Review of antibody Fv variants against the chaperone NapD

The target was the bacterial chaperone NapD, with the sequence: MDISGLIIDTQEGAMDRVAAAVAALDGVEILRTVEPSRLLALVEADGIDPSMQLTEQIWAIPGVAAINLTCHYHDVEGDDDRRAGGAASLVDRIAPGRR

The starting Fv, numbered sequentially along its heavy chain (HC) and light chain (LC), was: VH: QVQLVQSGAEVKKPGSSVKVSCKASGGSITYEVIGWVRQAPGQGLEWVGSVIPFFDIANYARKFQGRVTITADKSSNIAYMELTSLRFEDTAVYYCARVQVTKDSGGRYKKSAAMDVWGQGTTVTVSS VL: QSALTQPPSASGSPGQSVTISCTGTYNDVRLLKYVSWYQQHAGKVPKLMIFEVSKRPSGVPDRFSGSKSGNTASLTVSGLQAEDEADYYCSSLGKTKSDQVFGGGTKLTVL

Predicted structure:
């Protein structure tokens, strides 16, 4: 399981359309918008390849100007005790209002 | 104002296929989520699946996986649902609907599960 | 079987209030996060009455209200009128936000 925090910068006037398209994707949640043209998003995917595919799909949306990774968490297979705790801690760091 | 108009009623034999269309007017479906819901006679609503036309991504309820294909043609503004290997229990009214993406007061955009615009329904009857 | 359970019927007299429940069949904090309610008159298409637990679309009277407590969502119809006689369905997200589940429906009768 991969969890990534993204900052998505949009062209002026494109934020609402880009936000709607991004929010429709499975594994992507917009945590907040920063007017006039910035989105903070959380990407959760089952591995690095699906995570990269989601990021590529976000890049394809007309009006996306930049995507910056703020953090990345990759869960270690075969260690169930650390997986849940690590994912929760990452979410608290990138989206503290989310709990 | 988006409106959804569906293709007409179909009568099909068991083992055949049906393809229902859902044409949008008053707005583009390109960045929307189009869902499909069915209702057998005297029964409740049942989720079939959805498509996001811009990404060409479809998702299907587990019950229909392997028998349903949901697509969209962005240029004609039409979504399609095709169901194959028809059985008598597939007799139902099939609806398309737009799935809401909403912005809350905190600036969050979310897919809320809600379907705010519905097509008129397409009756599919599977009969020998 | 659906992940959401509704009573098969409910009834009330004109002017009274009726509450229809929608209970998750398993405890998952995500199951009832985005509950919607639909009204369907016989032979008609469903109409969205409530979304996101408690929000009303434009044009839906405020006598329709939604709430949630624990593992149960509720639709309350106050000031019951004859035209409120219909089937009512709850829905929510399934395991992913591209998946949905419906309750079995409740037939509301106005006495």

Every structure and outcome described here was predicted by a model, not measured in an experiment.

The predicted binding verdict on LC K97H/S98G was a large improvement. LC K97 had hydrogen-bonded to the target backbone at A23, L25 and V28, whereas histidine lay against target D26 and G27. Target D26 lost its hydrogen bonds to LC S98 and LC T96 but gained HC N59 as a partner, while HC R108 formed a salt bridge with target E29. Neither substitution could be credited alone, and the variant became the parent sequence.

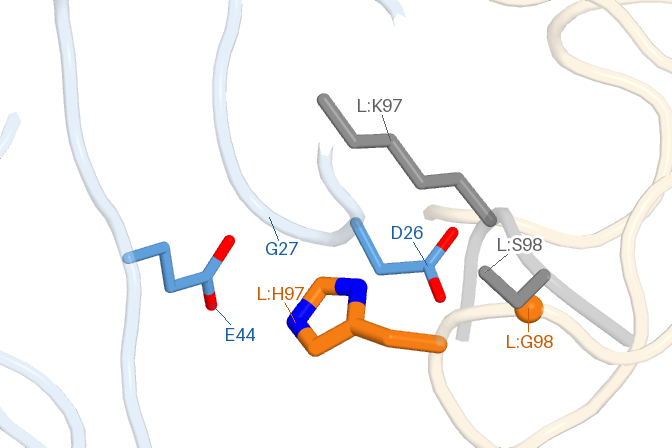
LC K97H/S98G with the old binder laid onto the new pose, showing old side chains in gray, new ones in orange and target D26, G27 and E44 in blue. The close-ups each come from a single predicted structure, whose polar contacts are dashed; the discussion ignores those that don't recur across predictions.

Following HC G107Q with LC G98N, the modelled complex was far less stable. HC G107 had only grazed target I30 to T33, and glutamine rested against T33. LC N98 pressed on target D26, and LC Y34 lost its hydrogen bond to target E29. Either added side chain may have displaced its loop.

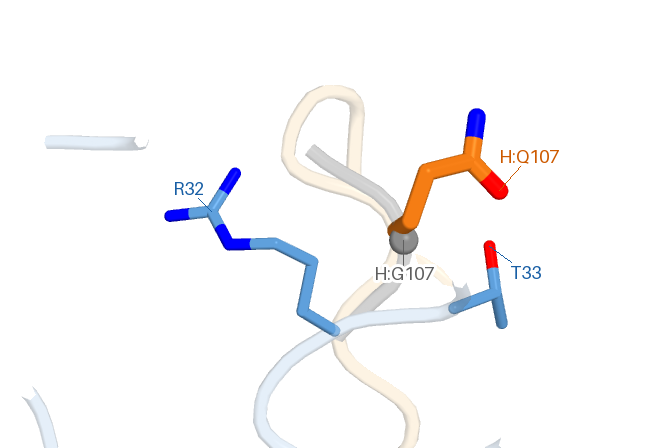
HC G107Q beside target R32 and T33.

For HC F54Y/N59P, the computed call was far worse. HC F54 had sat against target A60, I61 and P62, and HC N59 had hydrogen-bonded to target D26. The variant could not be placed reliably. Proline cannot donate that hydrogen bond, and a hydroxyl may have suited the nonpolar patch poorly.

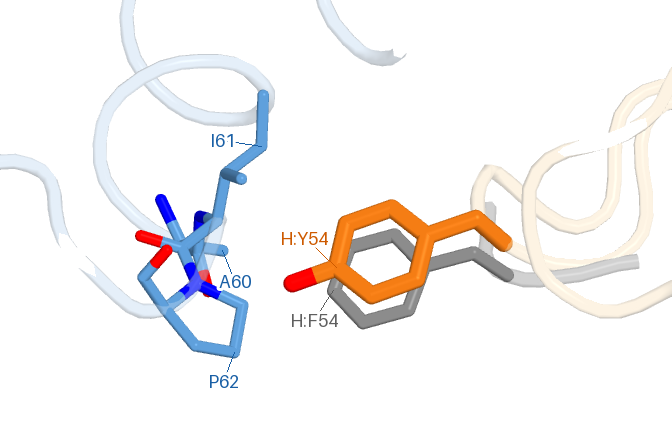
HC F54Y laid onto the earlier design's pose, with target A60, I61 and P62.

With HC I57T and LC G98N, the binder was expected to hold the target about as tightly as the parent sequence, which was retained. Threonine kept a faint contact with target Q57 but not L25. LC N98 again met target D26, and LC Y34 again lost its bond to target E29. That these changes were tolerated pointed to HC G107Q as the earlier liability.

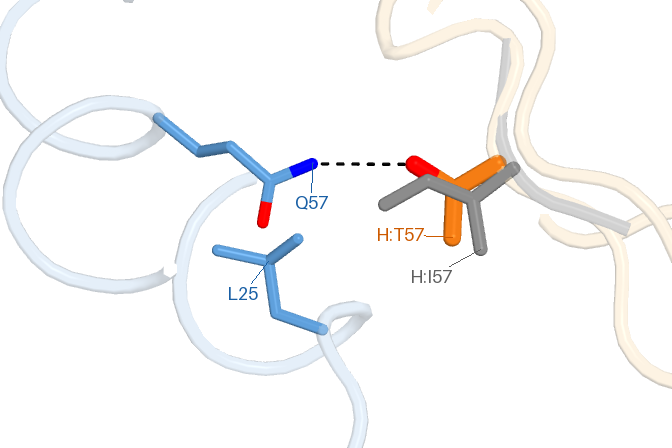
HC I57T beside target L25 and Q57.

The predicted effect of HC G106S/R108K was to weaken binding greatly. HC G106 had skimmed target L31 and R32, while HC R108 had paired with target E29 and leaned on L31. Lysine preserved the charge, but without a dependable model of the complex, its shorter reach could not be separated from the loss of a flexible glycine.

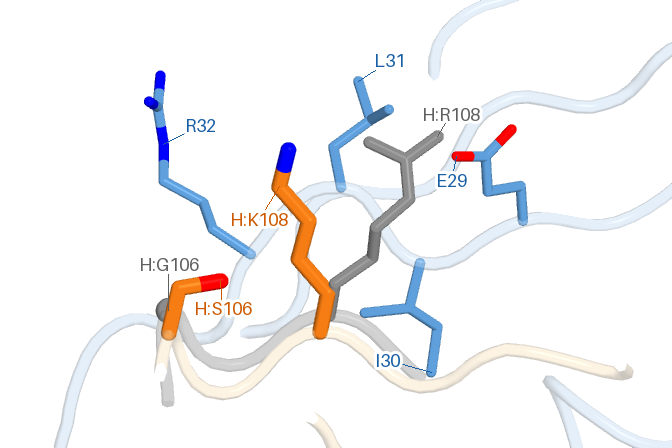
HC G106S/R108K along target E29, I30, L31 and R32.

The variant carrying HC Y31W/I52F/F54I fell far short of the parent sequence in predicted binding. The original side chains had covered target A21, A24 and the A60 to P62 patch, respectively. No convincing arrangement emerged afterwards. Larger rings may have been too bulky against the target's helical alanines, although the isoleucine could also have contributed.

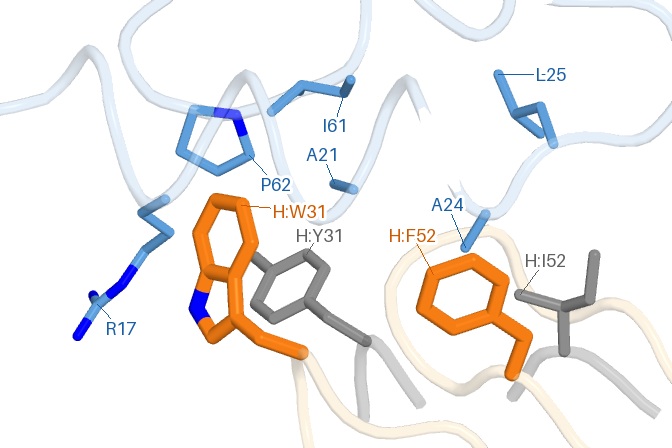
HC Y31W/I52F near target R17, A21, A24 and L25.

On HC K103R with LC R30L, the computed verdict was that binding worsened greatly. HC K103 had formed a salt bridge with target D16, whereas LC R30 had no consistent target contact. The new contacts were uncertain, and since arginine can also pair with aspartate, the old ones did not explain the loss.

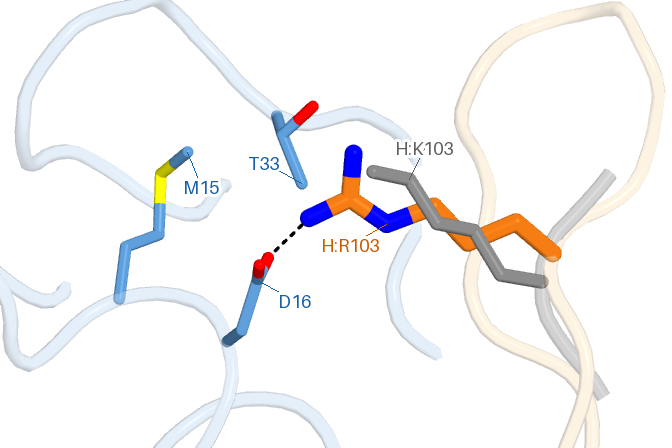
HC K103R beside target M15, D16 and T33.

Following HC K111R, the complex was predicted to be far more stable. Arginine kept the hydrogen bond to the backbone of target A24 and lay against target D26. The salt bridge to D26 passed from HC K111 to LC R30, and the hydrogen bond from HC N59 disappeared. The broader guanidinium group may have organized both chains better around this aspartate. This variant became the parent sequence.

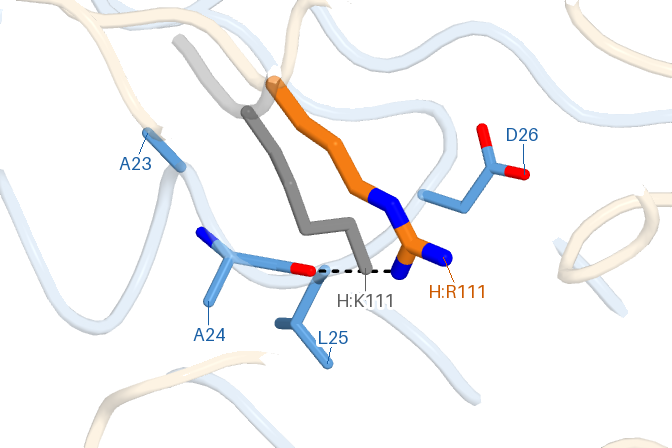
HC K111R beside target A23, A24, L25 and D26.

HC I57V drew a computed call of no real difference and was not carried forward. The shorter side chain lost a glancing contact with target L25 and still brushed Q57, while LC H97 gained a hydrogen bond to the backbone of target E44. As with threonine, little seemed to depend on this peripheral side chain.

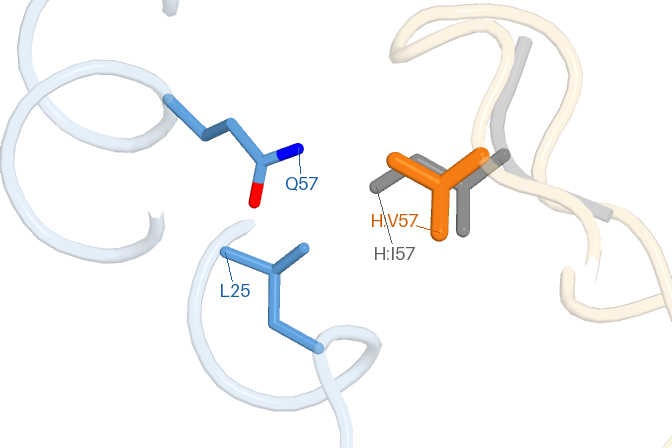
HC I57V beside target L25 and Q57.

After HC G106Y/R111V, the binder was expected to bind far less tightly, and its position on the target was unresolved. Valine could not supply the side-chain hydrogen bond from HC R111 to target A24 and probably could not reach D26. Tyrosine also added bulk where HC G106 had passed close to target L31 and R32, so either substitution could have been responsible.

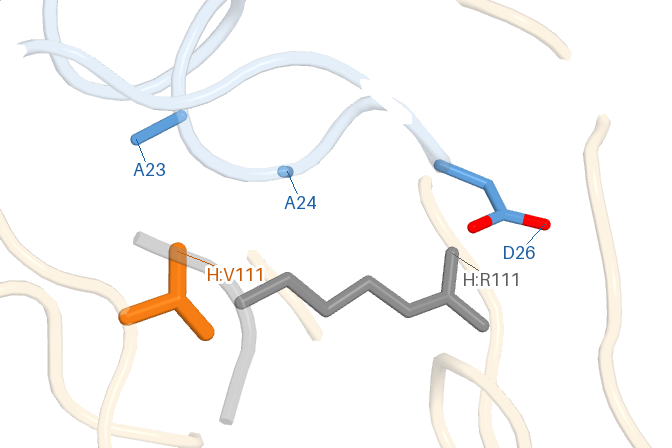
HC R111V beside target A23, A24 and D26.

What HC G107Q did on its own was weaken predicted binding. Glutamine replaced the light contacts along target I30 to T33 with a hydrogen bond to T33, and LC H97 gained one to the backbone of target E44. Added bonds did not account for a loss. More plausibly, the loop needed the small size or backbone freedom of glycine.

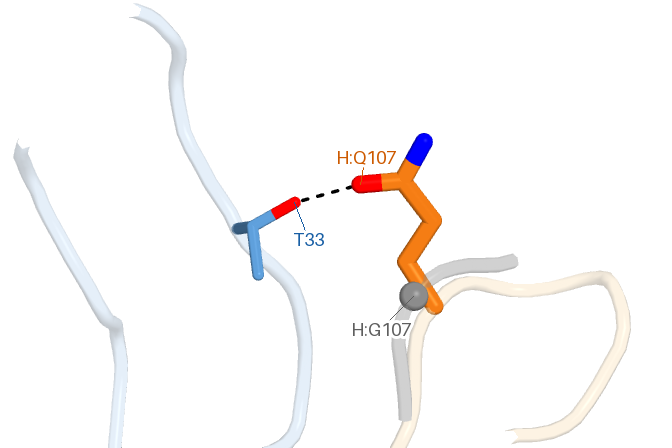
HC G107Q beside target T33.

The binder carrying LC H97K roughly matched the parent sequence in modelled binding, and histidine was kept. Lysine retained the contact with target D26, added G27 and hydrogen-bonded to the backbone of target E44. This neutral reversion suggested that LC S98G mattered more in the first variant, although the background had since changed.

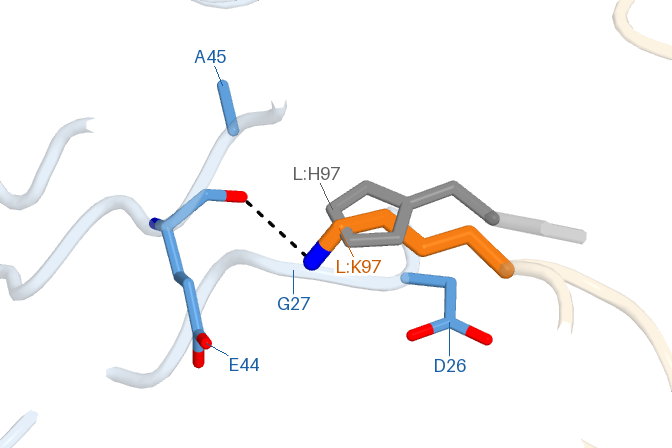
LC H97K among target D26, G27, E44 and A45.

The predicted verdict for HC I52W/F54I was much poorer binding. HC I52 had fitted against target A24 and L25, and HC F54 against target A60, I61 and P62. No trustworthy complex was obtained. An aromatic residue at HC 52 had again accompanied a β-branched one at HC 54, so their effects remained confounded.

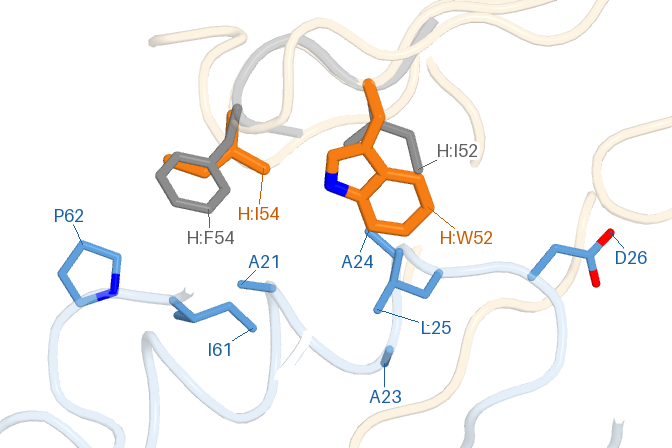
HC I52W/F54I laid onto the earlier design's pose, near target A21, A24, L25, I61 and P62.

Following HC G106S/K110R/R111K, the computed complex was far less stable. Serine reached target R99, and HC R110 lay against target E29 as lysine had. HC K111 recovered its salt bridge with target D26, but D26 lost both its salt bridge to LC R30 and its hydrogen bond to the LC G98 backbone. Undoing HC K111R probably explained part of the decline, though the other substitutions could not be cleared.

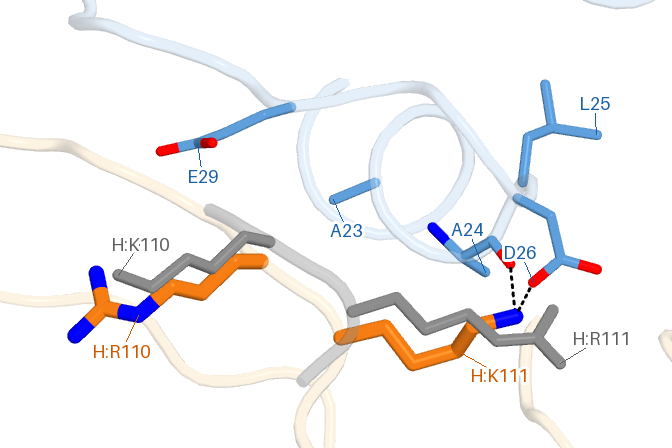
HC K110R/R111K near target A24, D26 and E29.

For HC V101L with LC R30K/G98Y, the predicted call was far worse. HC V101 had rested on target A23 and A24, while target D26 had been held by a salt bridge from LC R30 and a backbone hydrogen bond from LC G98. The variant found no well-defined position on the target. Leucine or tyrosine may have crowded these close approaches, or lysine may have paired less well with the aspartate.

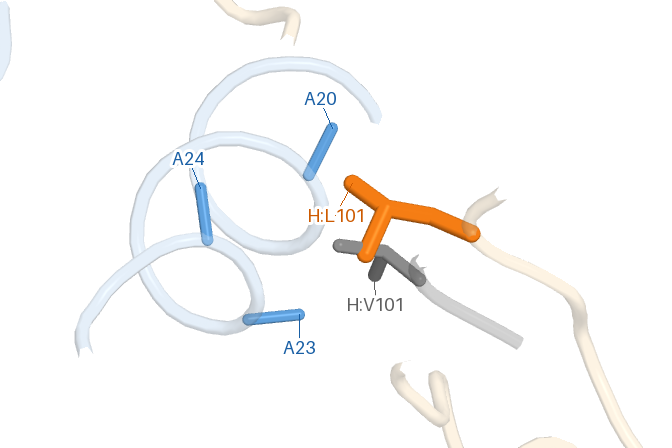
HC V101L beside target A20, A23 and A24.

With HC F54L/F55L/R108G, the binder was expected to bind the target more tightly. HC L54 kept target I61 and P62 but released A60, while HC L55 kept target I61 and exchanged L25 and Q57 for A60. HC R108 had by now been sitting close to target R98, so glycine may have relieved repulsion between like charges. LC H97 also gained contacts with target A45 and the backbone of E44. No substitution was isolated, and all three entered the parent sequence.

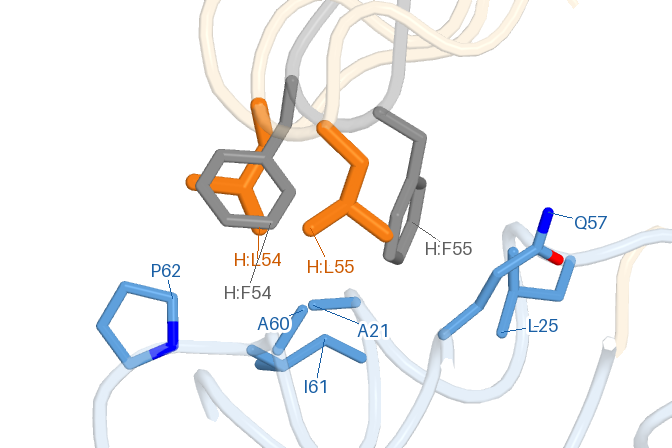
HC F54L/F55L among target L25, Q57, A60, I61 and P62.

The modelled effect of HC L54F with LC H97I was to weaken binding. Phenylalanine kept target I61 and P62 and added A21, while HC L55 shifted from target A60 to L25. LC I97 still touched target D26 and A45 but could not make histidine's hydrogen bonds to target D46 and the E44 backbone. A nonpolar side chain in this acidic region was a plausible cause, although the restored ring may have shared the blame.

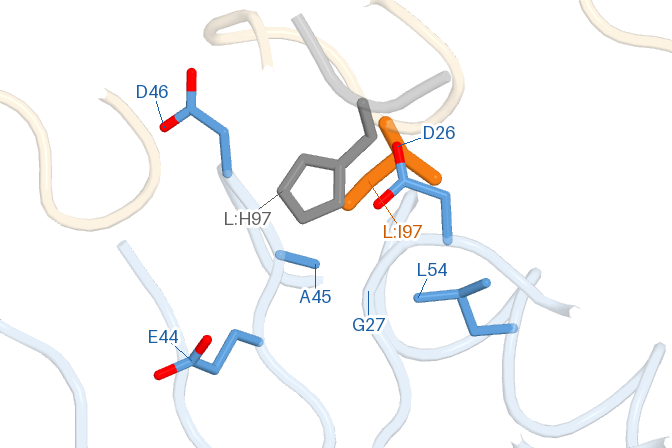
LC H97I among target D26, G27, E44, A45 and D46.

The variant carrying HC V101P/G108K and LC H97P greatly underperformed the parent sequence in computed binding. HC V101 had lain against target A24, HC G108 had skirted target I30 to R32 and R98, and LC H97 had hydrogen-bonded to target D46 and the E44 backbone. The new interface could not be modelled with any certainty. The prolines may have distorted both loops, and lysine may have returned a positive charge to the vicinity of target R98.

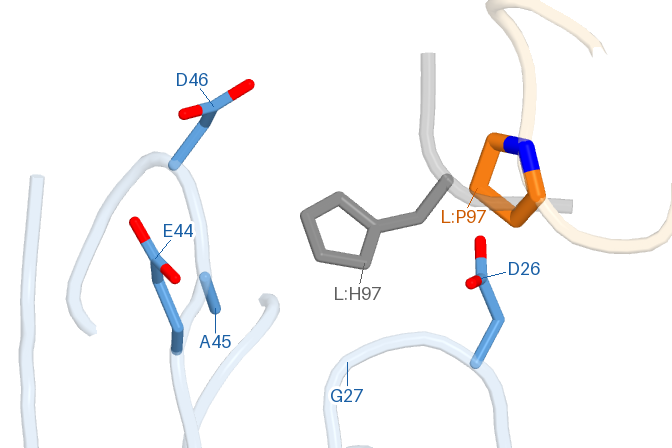
LC H97P among target D26, G27, E44, A45 and D46.

The best design overall carried HC F54L/F55L/R108G/K111R and LC K97H/S98G, and was predicted to bind far better than the starting Fv, with a confidently modelled interface. Its sequence was: VH: QVQLVQSGAEVKKPGSSVKVSCKASGGSITYEVIGWVRQAPGQGLEWVGSVIPLLDIANYARKFQGRVTITADKSSNIAYMELTSLRFEDTAVYYCARVQVTKDSGGGYKRSAAMDVWGQGTTVTVSS VL: QSALTQPPSASGSPGQSVTISCTGTYNDVRLLKYVSWYQQHAGKVPKLMIFEVSKRPSGVPDRFSGSKSGNTASLTVSGLQAEDEADYYCSSLGKTHGDQVFGGGTKLTVL

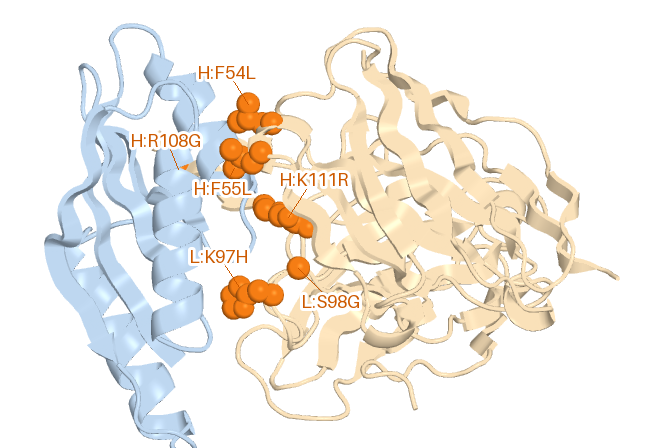
The whole final complex, with the target in pale blue, the binder in pale orange and the side chains that differ from the start as orange spheres.

The predictions favored a binder that met the target's acidic residues with basic and hydrogen-bonding groups. Target D26 was central, enclosed by LC R30, the backbone of LC G98 and HC R111, where arginine did far better than lysine and also bonded to the target A24 backbone. Target D16 was held by HC K103 and Y109, and target E29 by LC K33 and Y34. At LC 97, facing target E44 to D46, histidine and lysine served about equally, while variants containing isoleucine or proline fared worse.

On the nonpolar surface formed by target A24, L25 and A60 to P62, the predictions favored moderately sized aliphatic side chains: HC I52, L54, L55 and V101, with some latitude at HC 57. Along the target strand from I30 to T33, they favored glycines at HC 106 to 108. They argued directly against glutamine at HC 107. Aromatic residues at HC 52, side chains at HC 106, positive charge near target R98 and new prolines at the interface also looked best avoided, though each was judged only alongside other substitutions.